# Minibinder design against a Flavobacteriaceae immunity protein

Target, immunity protein 26 of a polymorphic toxin system (possibly a single domain): MKSPLNIEIIENNGGGHNDLLFEIPKLIGQQKFDTYYFALAIEPKHGIAEIKNAVARLIDSWNKKQAELKNGQVIYLPIDFSDQYTGCLRVEKKNDLTLSYGFSRREGWRGDPMNPVDYFESITDFNSINEKSITVNQLEFEKCLTEIIEKLKSK

Starting minibinder, 93 residues: GKKIYTKNSSKEKLLKALREAKEKGLAVLFYIETKRGIKTYIAEDINVSVDKEGHIFIANEILYKYDEEKGEFVEDNPKPFYDDHIVAYIILE

Here is the predicted structure of the unmutated complex.
């Protein structure tokens, strides 16, 4: 019934500091991240439409990478680019995808949200926010990400 | 409640203190060094672990950040703290 993952951007008056609402209902409650480092990655134009497009580009990169997963492989999908850490979705493929959410000490400002390839397989210090994980069908996850991209671009 | 102030604790003391706070359901006040200065947080429902590189990782389920403009703690999104960023901590009893 509910999507396994929800992303929404709420416009804020703070110069690129919009709210990125991120939720995985069966795994974590709604989180409110700052879009600041997305705005920096797409300077000089970083109005709400450009920021939504930047996040959509990130999610498109997620979708392309997860579609390439083979059994036994793990990737890290970054979303919370913060001063002292990066919040990431950990995706492990067996038959289905096992998702958990957590953090790496990789400083978000040193990364590039528009070029996330360096996060996907290079995180060595992932720590889950809790001891939970969920299993989702890969095609269902792909559809979920596609719908998020469409929603971000339509507004 | 009682306040316990520990500055520059060893990893072993930090880990023990935080695990005890978790067992007793106690909140912890953290002074965290960031790029924008030292920030003050109160964390509840903490979870403590050690990563593969030996860093102490602190997750929280409930977080408050001191808002200097309002002069009070306000709710914030949970975020990780790592031992090398902790300037000081106080277990709130």
């Amino acid at each position: 019934m509910k999507s396994p993952l929800n992303i929404e951007i709420i416009e804020n008056n703070g110069g690129g500091h919009n709210d990125l609402l991120f939720e995985i209902p069966k795994l974590i409650g709604q989180q409110k991240f700052d879009t600041y480092y997305f705005a920096l990655a797409i300077e000089p134009k970083h109005g709400i439409a450009e920021i939504k497009n930047a996040v959509a580009r990130l999610i498109d990169s997620w979708n392309k990478k997860q579609a390439e997963l083979k059994n036994g492989q793990v990737i890290y999908l970054p979303i919370d680019f913060s001063d002292q850490y990066t919040g990431c979705l950990r995706v492990e493929k067996k038959n289905d995808l096992t998702l958990s959410y957590g953090f790496s000490r990789r400083e978000g400002w040193r990364g590039d949200p528009m070029n996330p390839v360096d996060y996907f397989e290079s995180i060595t210090d992932f720590n889950s926010i809790n001891e939970k994980s969920i299993t989702v069908n890969q095609l269902e996850f792909e559809k979920c990400l596609t719908e998020i991209i469409e929603k971000l671009k339509s507004k | 409640g009682k306040k316990i102030y520990t500055k520059n604790s060893s990893k072993e003391k930090l880990l023990k203190a935080l695990r005890e706070a978790k067992e007793k359901g106690l909140a912890v006040l953290f002074y965290i060094e960031t790029k924008r200065g030292i920030k003050t947080y109160i964390a509840e429902d903490i979870n403590v672990s050690v990563d593969k590189e030996g860093h102490i990782f602190i997750a929280n389920e409930i977080l408050y950040k001191y808002d200097e403009e309002k002069g009070e703690f306000v709710e914030d999104n949970p975020k990780p703290f790592y031992d090398d960023h902790i300037v000081a901590y106080i277990i709130l009893e």

The site includes strand residues Gln31, Lys32, Tyr85 and Phe103 of the target, its loop residues Asp83, Gln84, Arg105, Asn127 and Ile129, and Trp109 on a helix. All structures and binding outcomes here are computed predictions, not measurements. Each mutant is compared with the parent sequence, meaning the best design so far.

## Polar contacts around target Gln84 and Arg105

The first mutant has arginine in place of Asp84, a binder loop residue that forms a salt bridge with target Arg105. The binder bearing it is predicted to underperform the parent sequence. No reliable bound structure emerges, but the likely cause is that an attractive charge pair becomes a repulsive one.

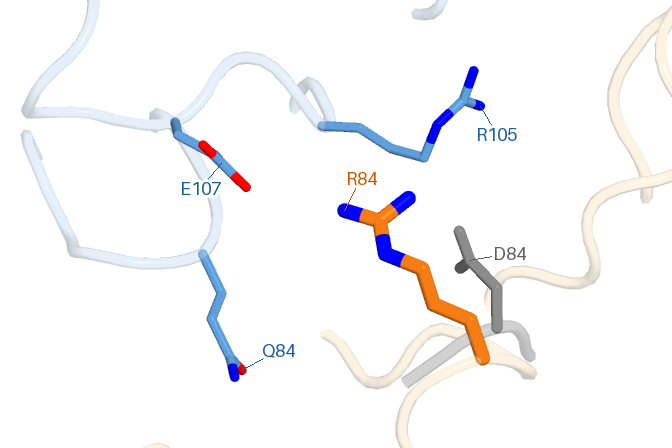
Arginine (orange) in place of binder Asp84 (gray), with target Gln84, Arg105 and Glu107 in blue. Each close-up shows one of several predicted models, with close polar atoms joined by dashes; a bond that most other predictions lack is treated as absent in the text.

Next comes phenylalanine in place of His85, a loop residue that hydrogen-bonds to target Gln84 and rests against it. The binder with this mutation falls short of the parent sequence in the prediction. Its placement is uncertain. Phenylalanine keeps a ring but lacks histidine's nitrogens, which may suit the glutamine better.

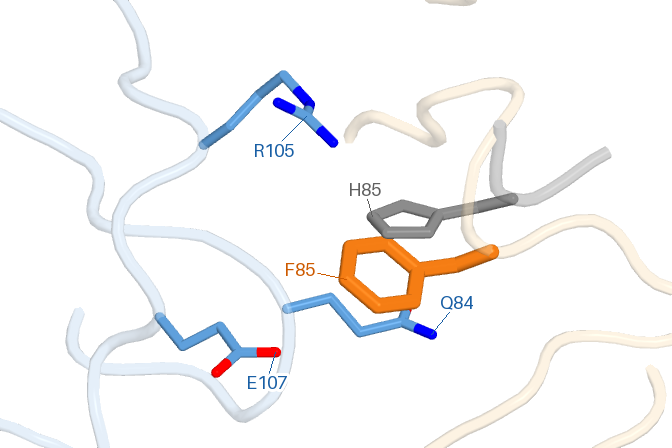
Phenylalanine in place of binder His85, with target Gln84, Arg105 and Glu107.

A double mutant has aspartate in place of Glu33 and lysine in place of Glu61. Strand residue Glu33 hydrogen-bonds through its backbone to target Gln84, while loop residue Glu61 only grazes target Ile129 and Asn130. Against the target, this variant is expected to perform worse than the parent sequence. It has no dependable docked structure, and the two effects cannot be separated.

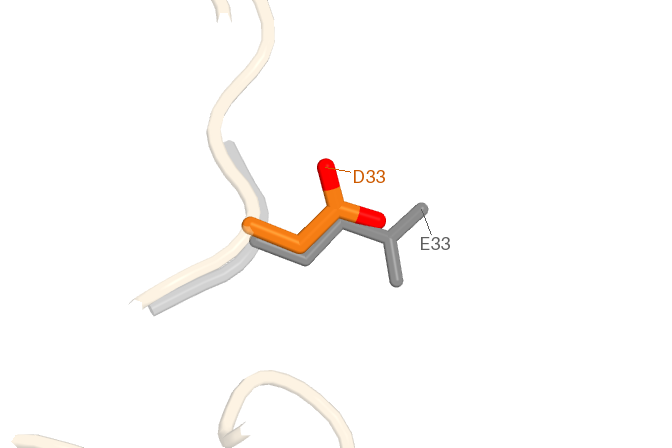
Aspartate in place of binder Glu33, with no target residue close enough to draw.

## The aromatic patch and its borders

Binder Pro80 lies in a strand, against target Tyr85 and Phe103. With valine in place of Pro80, the binder is predicted to underperform the parent sequence. The new contacts are unresolved, though proline's compact ring plausibly fits these aromatics better than a branched side chain does.

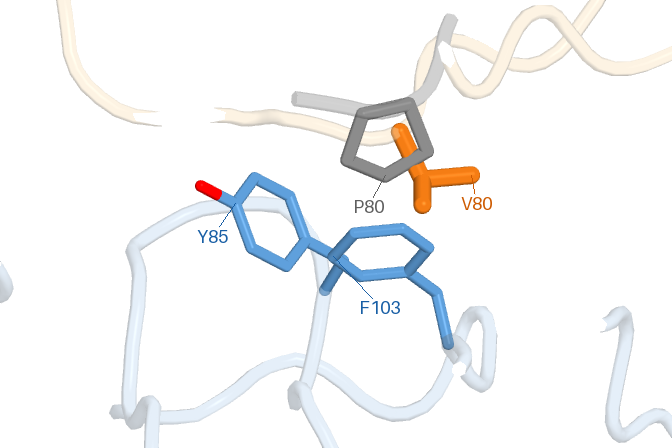
Valine in place of binder Pro80, overlaid on the parent's pose, with target Tyr85 and Phe103.

Tyrosine in place of Asp84 again changes the binder's salt-bridge partner for target Arg105. The binder bearing it is computed to perform like the parent sequence, which is retained. Tyr84 lies against Arg105 and hydrogen-bonds to it, while binder Glu53 picks up a salt bridge to the same arginine. Together these probably compensate for the missing aspartate.

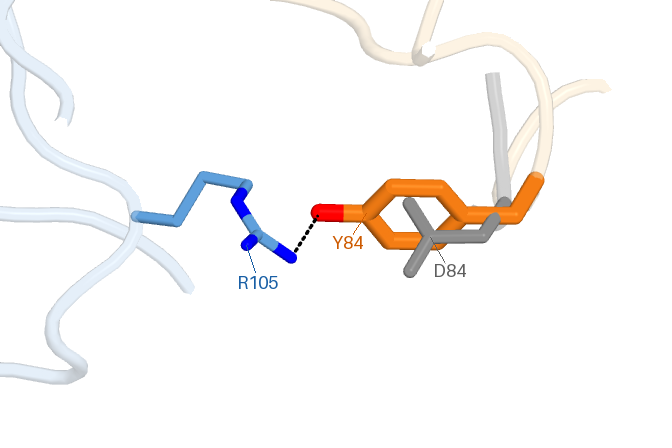
Tyrosine in place of binder Asp84, with target Arg105.

Two strand mutations come together, leucine in place of Phe57 and arginine in place of Lys79. Phe57 contacts target Phe103 and Asn127, and Lys79 lies along target Tyr85. The binder with both is predicted to underperform the parent sequence. It cannot be placed with confidence. Lost aromatic packing could be responsible, but so could the bulkier arginine.

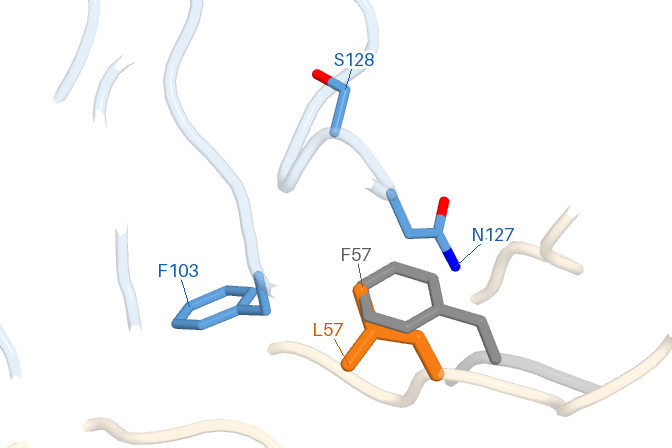
Leucine in place of binder Phe57, with target Phe103, Asn127 and Ser128.

Tyrosine in place of Pro80 revisits the position facing target Tyr85 and Phe103. Against the target, this variant is modelled as far worse than the parent sequence. No trustworthy complex results. Taken with valine, this suggests a space shaped for proline, where a large ring is especially hard to fit.

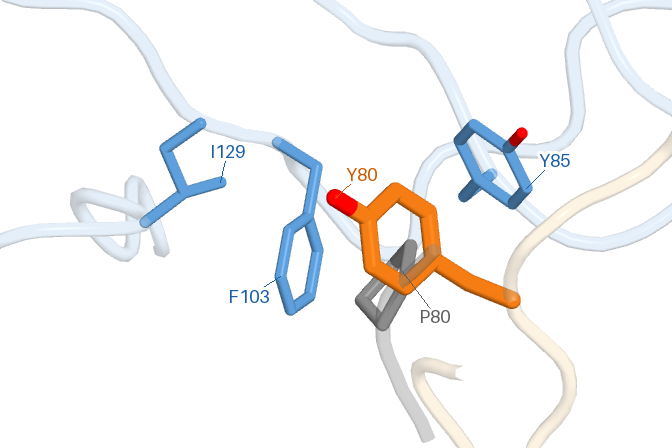
Tyrosine in place of binder Pro80, with target Tyr85, Phe103 and Ile129.

Binder strand residue Asn47 has no consistent target contact at this stage. With arginine in place of Asn47, predicted binding is about that of the parent sequence, and the mutation is not kept. Arg47 hydrogen-bonds to the backbone of target Ile129, but binder Ala59 loses its contact with that residue, so gain and loss may cancel.

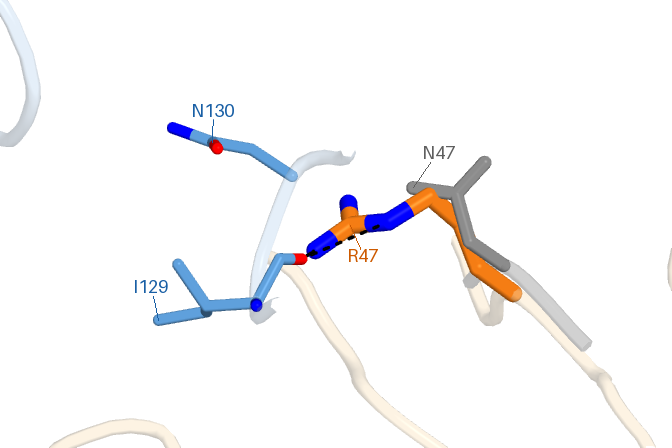
Arginine in place of binder Asn47, with target Ile129 and Asn130.

## The loop facing target Trp109

The next mutant has tyrosine in place of Lys35, a binder loop residue that leans on target Trp109. The binder bearing it is predicted to outperform the parent sequence by a wide margin and becomes the new parent. Tyr35 sits against target Asp83 and Glu107 and hydrogen-bonds to Glu107. A broad ring tipped with a hydroxyl seems to suit this acidic patch, enough to outweigh the loss of binder Thr34's packing and His85's hydrogen bond with target Gln84.

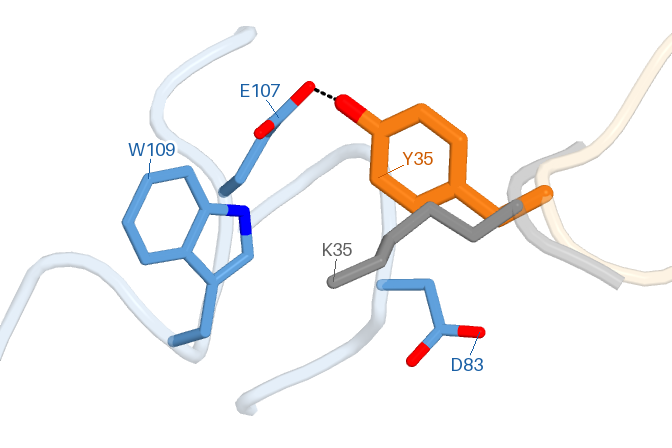
Tyrosine in place of binder Lys35, with target Asp83, Glu107 and Trp109.

## Strands and loops around target Phe103 and Ile129

Threonine in place of Phe57 is paired with valine in place of Lys79. The old residues meet target Phe103 and Asn127, and target Tyr85, respectively. The binder with this pair is expected to underperform the parent sequence. Thr57 keeps Asn127 but loses Phe103, while Val79 still touches Tyr85. Binder Glu61 gains a hydrogen bond to target Asn130, and binder Asn77 stops packing against target Lys32. The missing aromatic contact is a plausible cause, although neither mutation is tested alone.

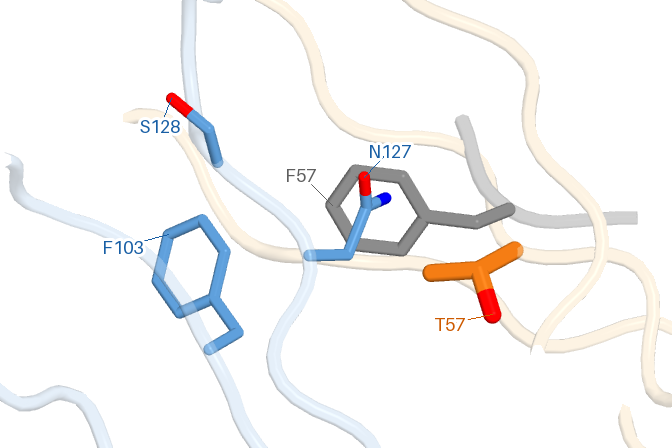
Threonine in place of binder Phe57, with target Phe103, Asn127 and Ser128.

Glutamate in place of Lys52 reverses the charge of a binder loop residue with no lasting target contact. Against the target, the variant is computed to be on par with the parent sequence and is not adopted. Glu52 also finds no partner, which probably explains the tolerance, though binder Thr34 regains contact with target Gln84.

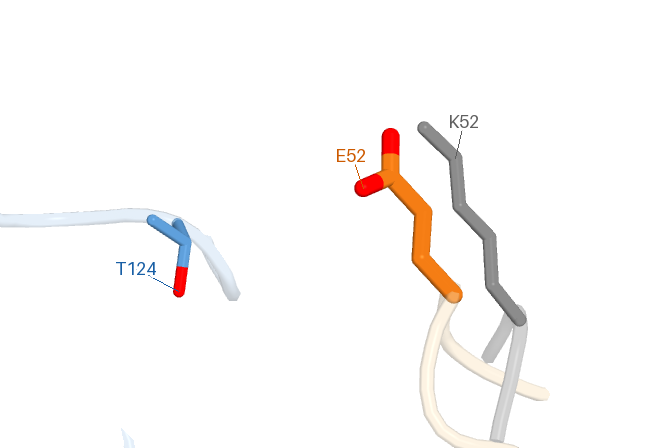
Glutamate in place of binder Lys52, with target Thr124.

Binder strand residue Ala59 touches target Ile129. With aspartate in place of Ala59, the binder is predicted to fall far below the parent sequence. Its bound arrangement is uncertain. A carboxylate pressed against isoleucine would probably be crowded and would shed water without gaining a charged partner.

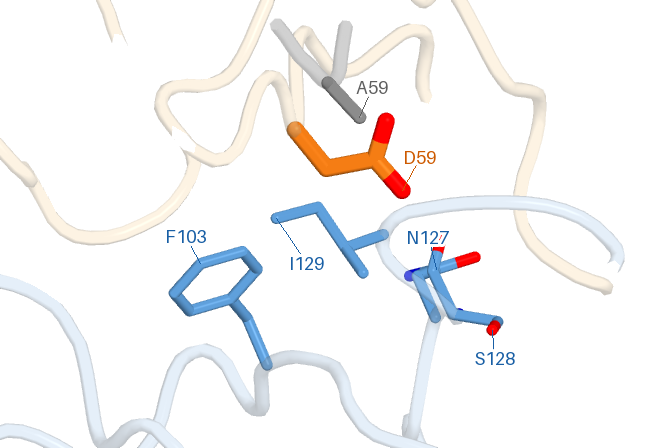
Aspartate in place of binder Ala59, overlaid on the parent's pose, with target Phe103, Asn127, Ser128 and Ile129.

Two loop mutations follow, aspartate in place of Asn8 and valine in place of Pro78. Asn8 has no regular target partner, while Pro78 rests on target Gln31. The binder bearing both is predicted to outperform the parent sequence, and both are carried forward. Asp8 stays out of contact, whereas Val78 keeps the packing and adds a backbone hydrogen bond to Gln31. Valine has the backbone NH that proline lacks, which could explain the gain, but a contribution from Asp8 cannot be excluded.

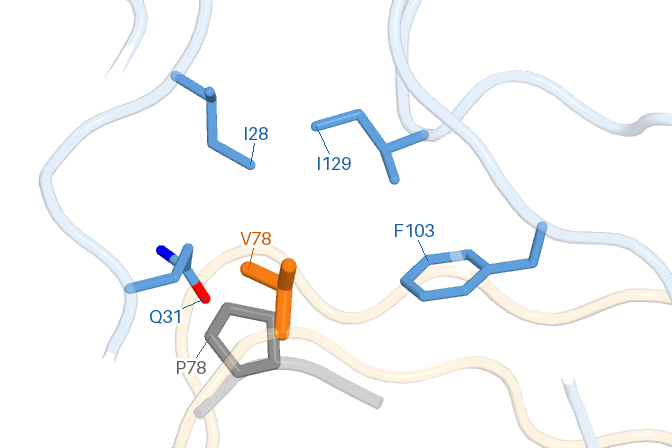
Valine in place of binder Pro78, with target Ile28, Gln31, Phe103 and Ile129.

## Interface loops and the supporting fold

The next mutant combines asparagine in place of Asp84 with phenylalanine in place of His85. In the parent sequence, Asp84 pairs with target Arg105 and His85 lies against target Gln84. The binder with both mutations underperforms that parent in the prediction. Asn84 holds Arg105 by a hydrogen bond only, Phe85 hardly reaches Gln84, and binder Phe57 loses a contact with target Ser128. Both mutations may contribute, though Phe85 is already unfavorable alone in the starting design.

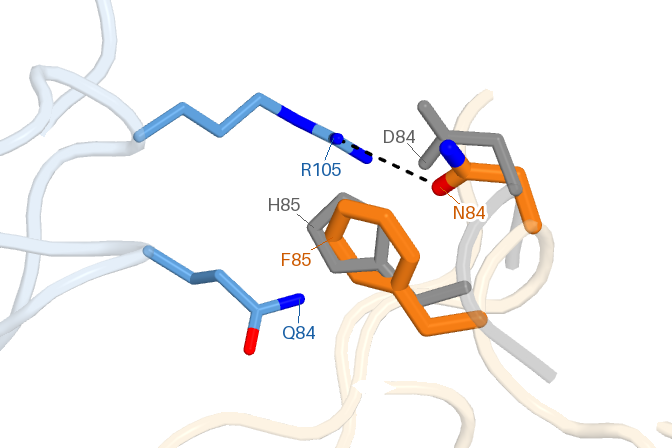
Asparagine and phenylalanine in place of binder Asp84 and His85, with target Gln84 and Arg105.

Aspartate in place of Asn47 comes with proline in place of Asn60, both in binder strands. Asn47 by now hydrogen-bonds to the backbone of target Ile129, while Asn60 has no stable target contact. Against the target, this variant is expected to perform far worse than the parent sequence. Neither new residue engages the target, and binder Tyr35 loses a contact with target Gln84. Aspartate's side chain cannot donate the old hydrogen bond, and proline may distort the strand carrying Phe57 and Ala59. Either could account for the drop.

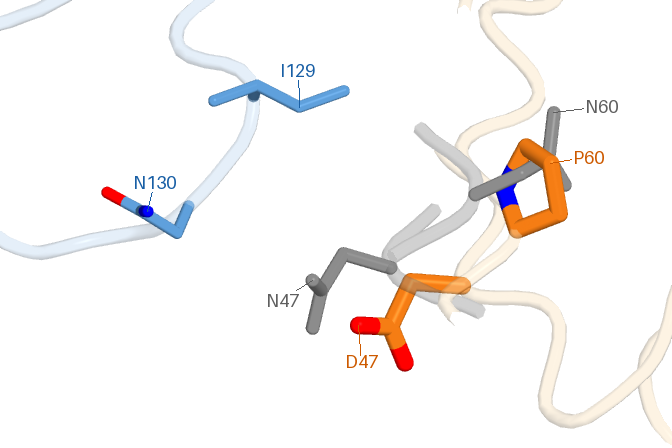
Aspartate and proline in place of binder Asn47 and Asn60, with target Ile129 and Asn130.

The binder's own Asp83 is a loop residue without a persistent target contact. With proline in place of Asp83, the binder is predicted to outperform the parent sequence and replaces it. Pro83 does not engage the target either, and binder Phe57 loses its contact with target Ser128, so the contacts do not explain the gain. Proline may stiffen the loop that presents binder Tyr82, Asp84 and His85.

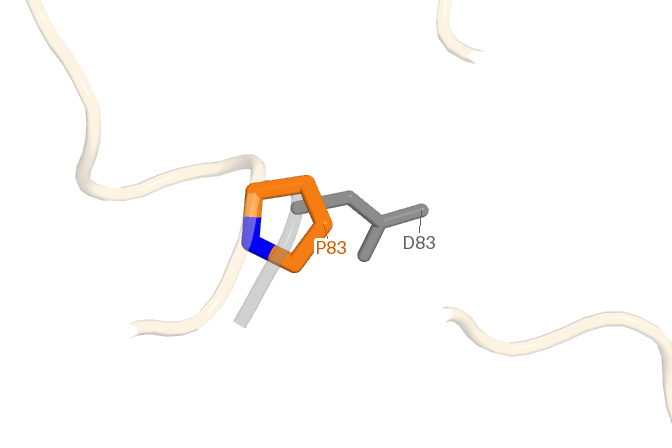
Proline in place of binder Asp83, with no target residue near enough to draw.

Lysine in place of Tyr35 and proline in place of Val78 restore two starting residues. Tyr35 now touches target Asp83, Gln84 and Glu107, hydrogen-bonding to the last. Val78 touches target Gln31, Phe103 and Ile129, with its backbone bond to Gln31. The binder bearing both reversions is predicted to underperform the parent sequence by a large margin. Lys35 keeps target Asp83 and forms a salt bridge with Glu107, while Pro78 retains only Ile129. The new charge pair apparently cannot make up for the packing and hydrogen bonding lost across both positions.

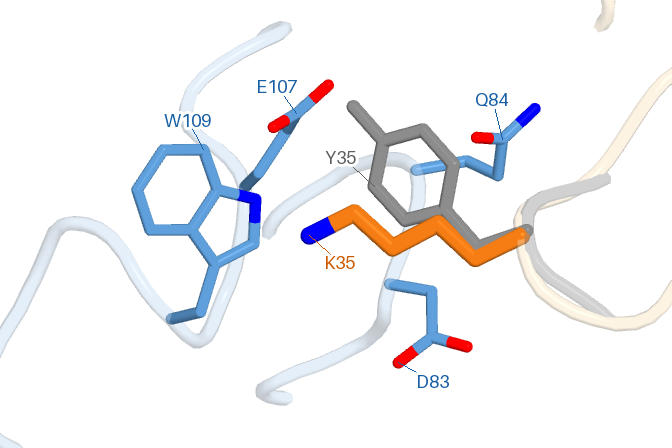
Lysine in place of binder Tyr35, with target Asp83, Gln84, Glu107 and Trp109.

Glutamate in place of Leu29 alters a binder strand residue with no sustained target contact. The binder with it roughly matches the parent sequence in predicted binding, and leucine stays. Glu29 likewise remains out of contact, probably the reason it matters little to the interface.

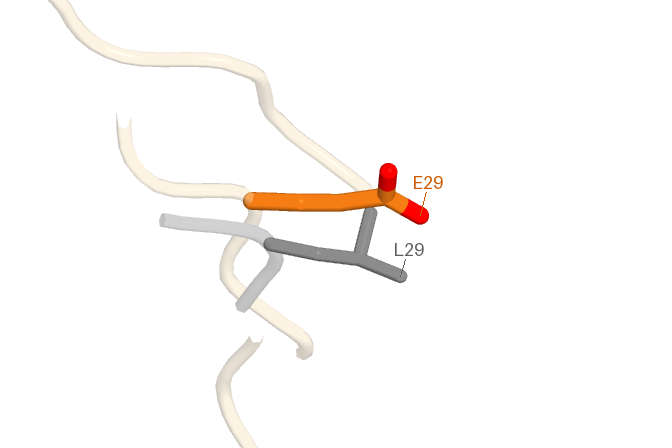
Glutamate in place of binder Leu29, with no target residue within drawing range.

## The whole interface

The best design carries Asp8, Tyr35, Val78 and Pro83. It is predicted to bind far better than the starting design, through a confidently modelled interface.

Final sequence: GKKIYTKDSSKEKLLKALREAKEKGLAVLFYIETYRGIKTYIAEDINVSVDKEGHIFIANEILYKYDEEKGEFVEDNVKPFYPDHIVAYIILE

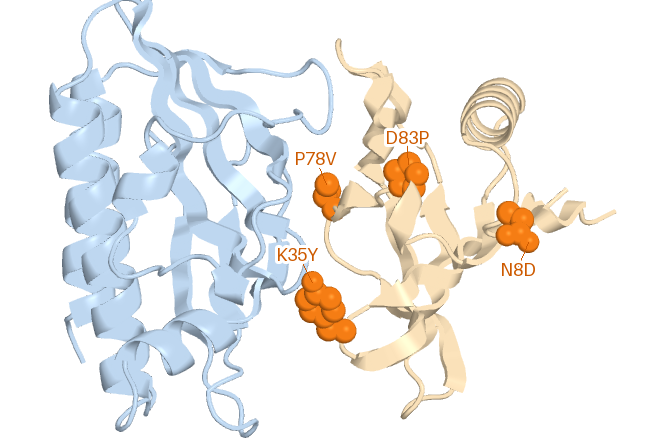
The final complex, with the target pale blue, the binder pale orange and side chains that differ from the start as orange spheres.

The predictions favor a binder that fits closely over target Tyr85, Phe103 and Ile129. That means proline at binder position 80, a small nonpolar residue at 59 and, judging from paired mutations only, phenylalanine at 57, lysine at 79 and valine at 78. Binder Asn77, Val78 and Asn47 add hydrogen bonds to target Lys32, Gln31 and Ile129, respectively.

On the polar side, they favor tyrosine over lysine at binder position 35, facing target Asp83 and Glu107, beside the salt bridge from binder Arg36 to that aspartate. Target Arg105 accepts aspartate or tyrosine at binder position 84, and target Gln84 is better served by histidine than phenylalanine at 85, with proline at 83 in the same loop. The predictions argue against a positive charge at 84, a carboxylate at 59, larger residues at 80 and, less certainly, aspartate at 47 or proline at 60.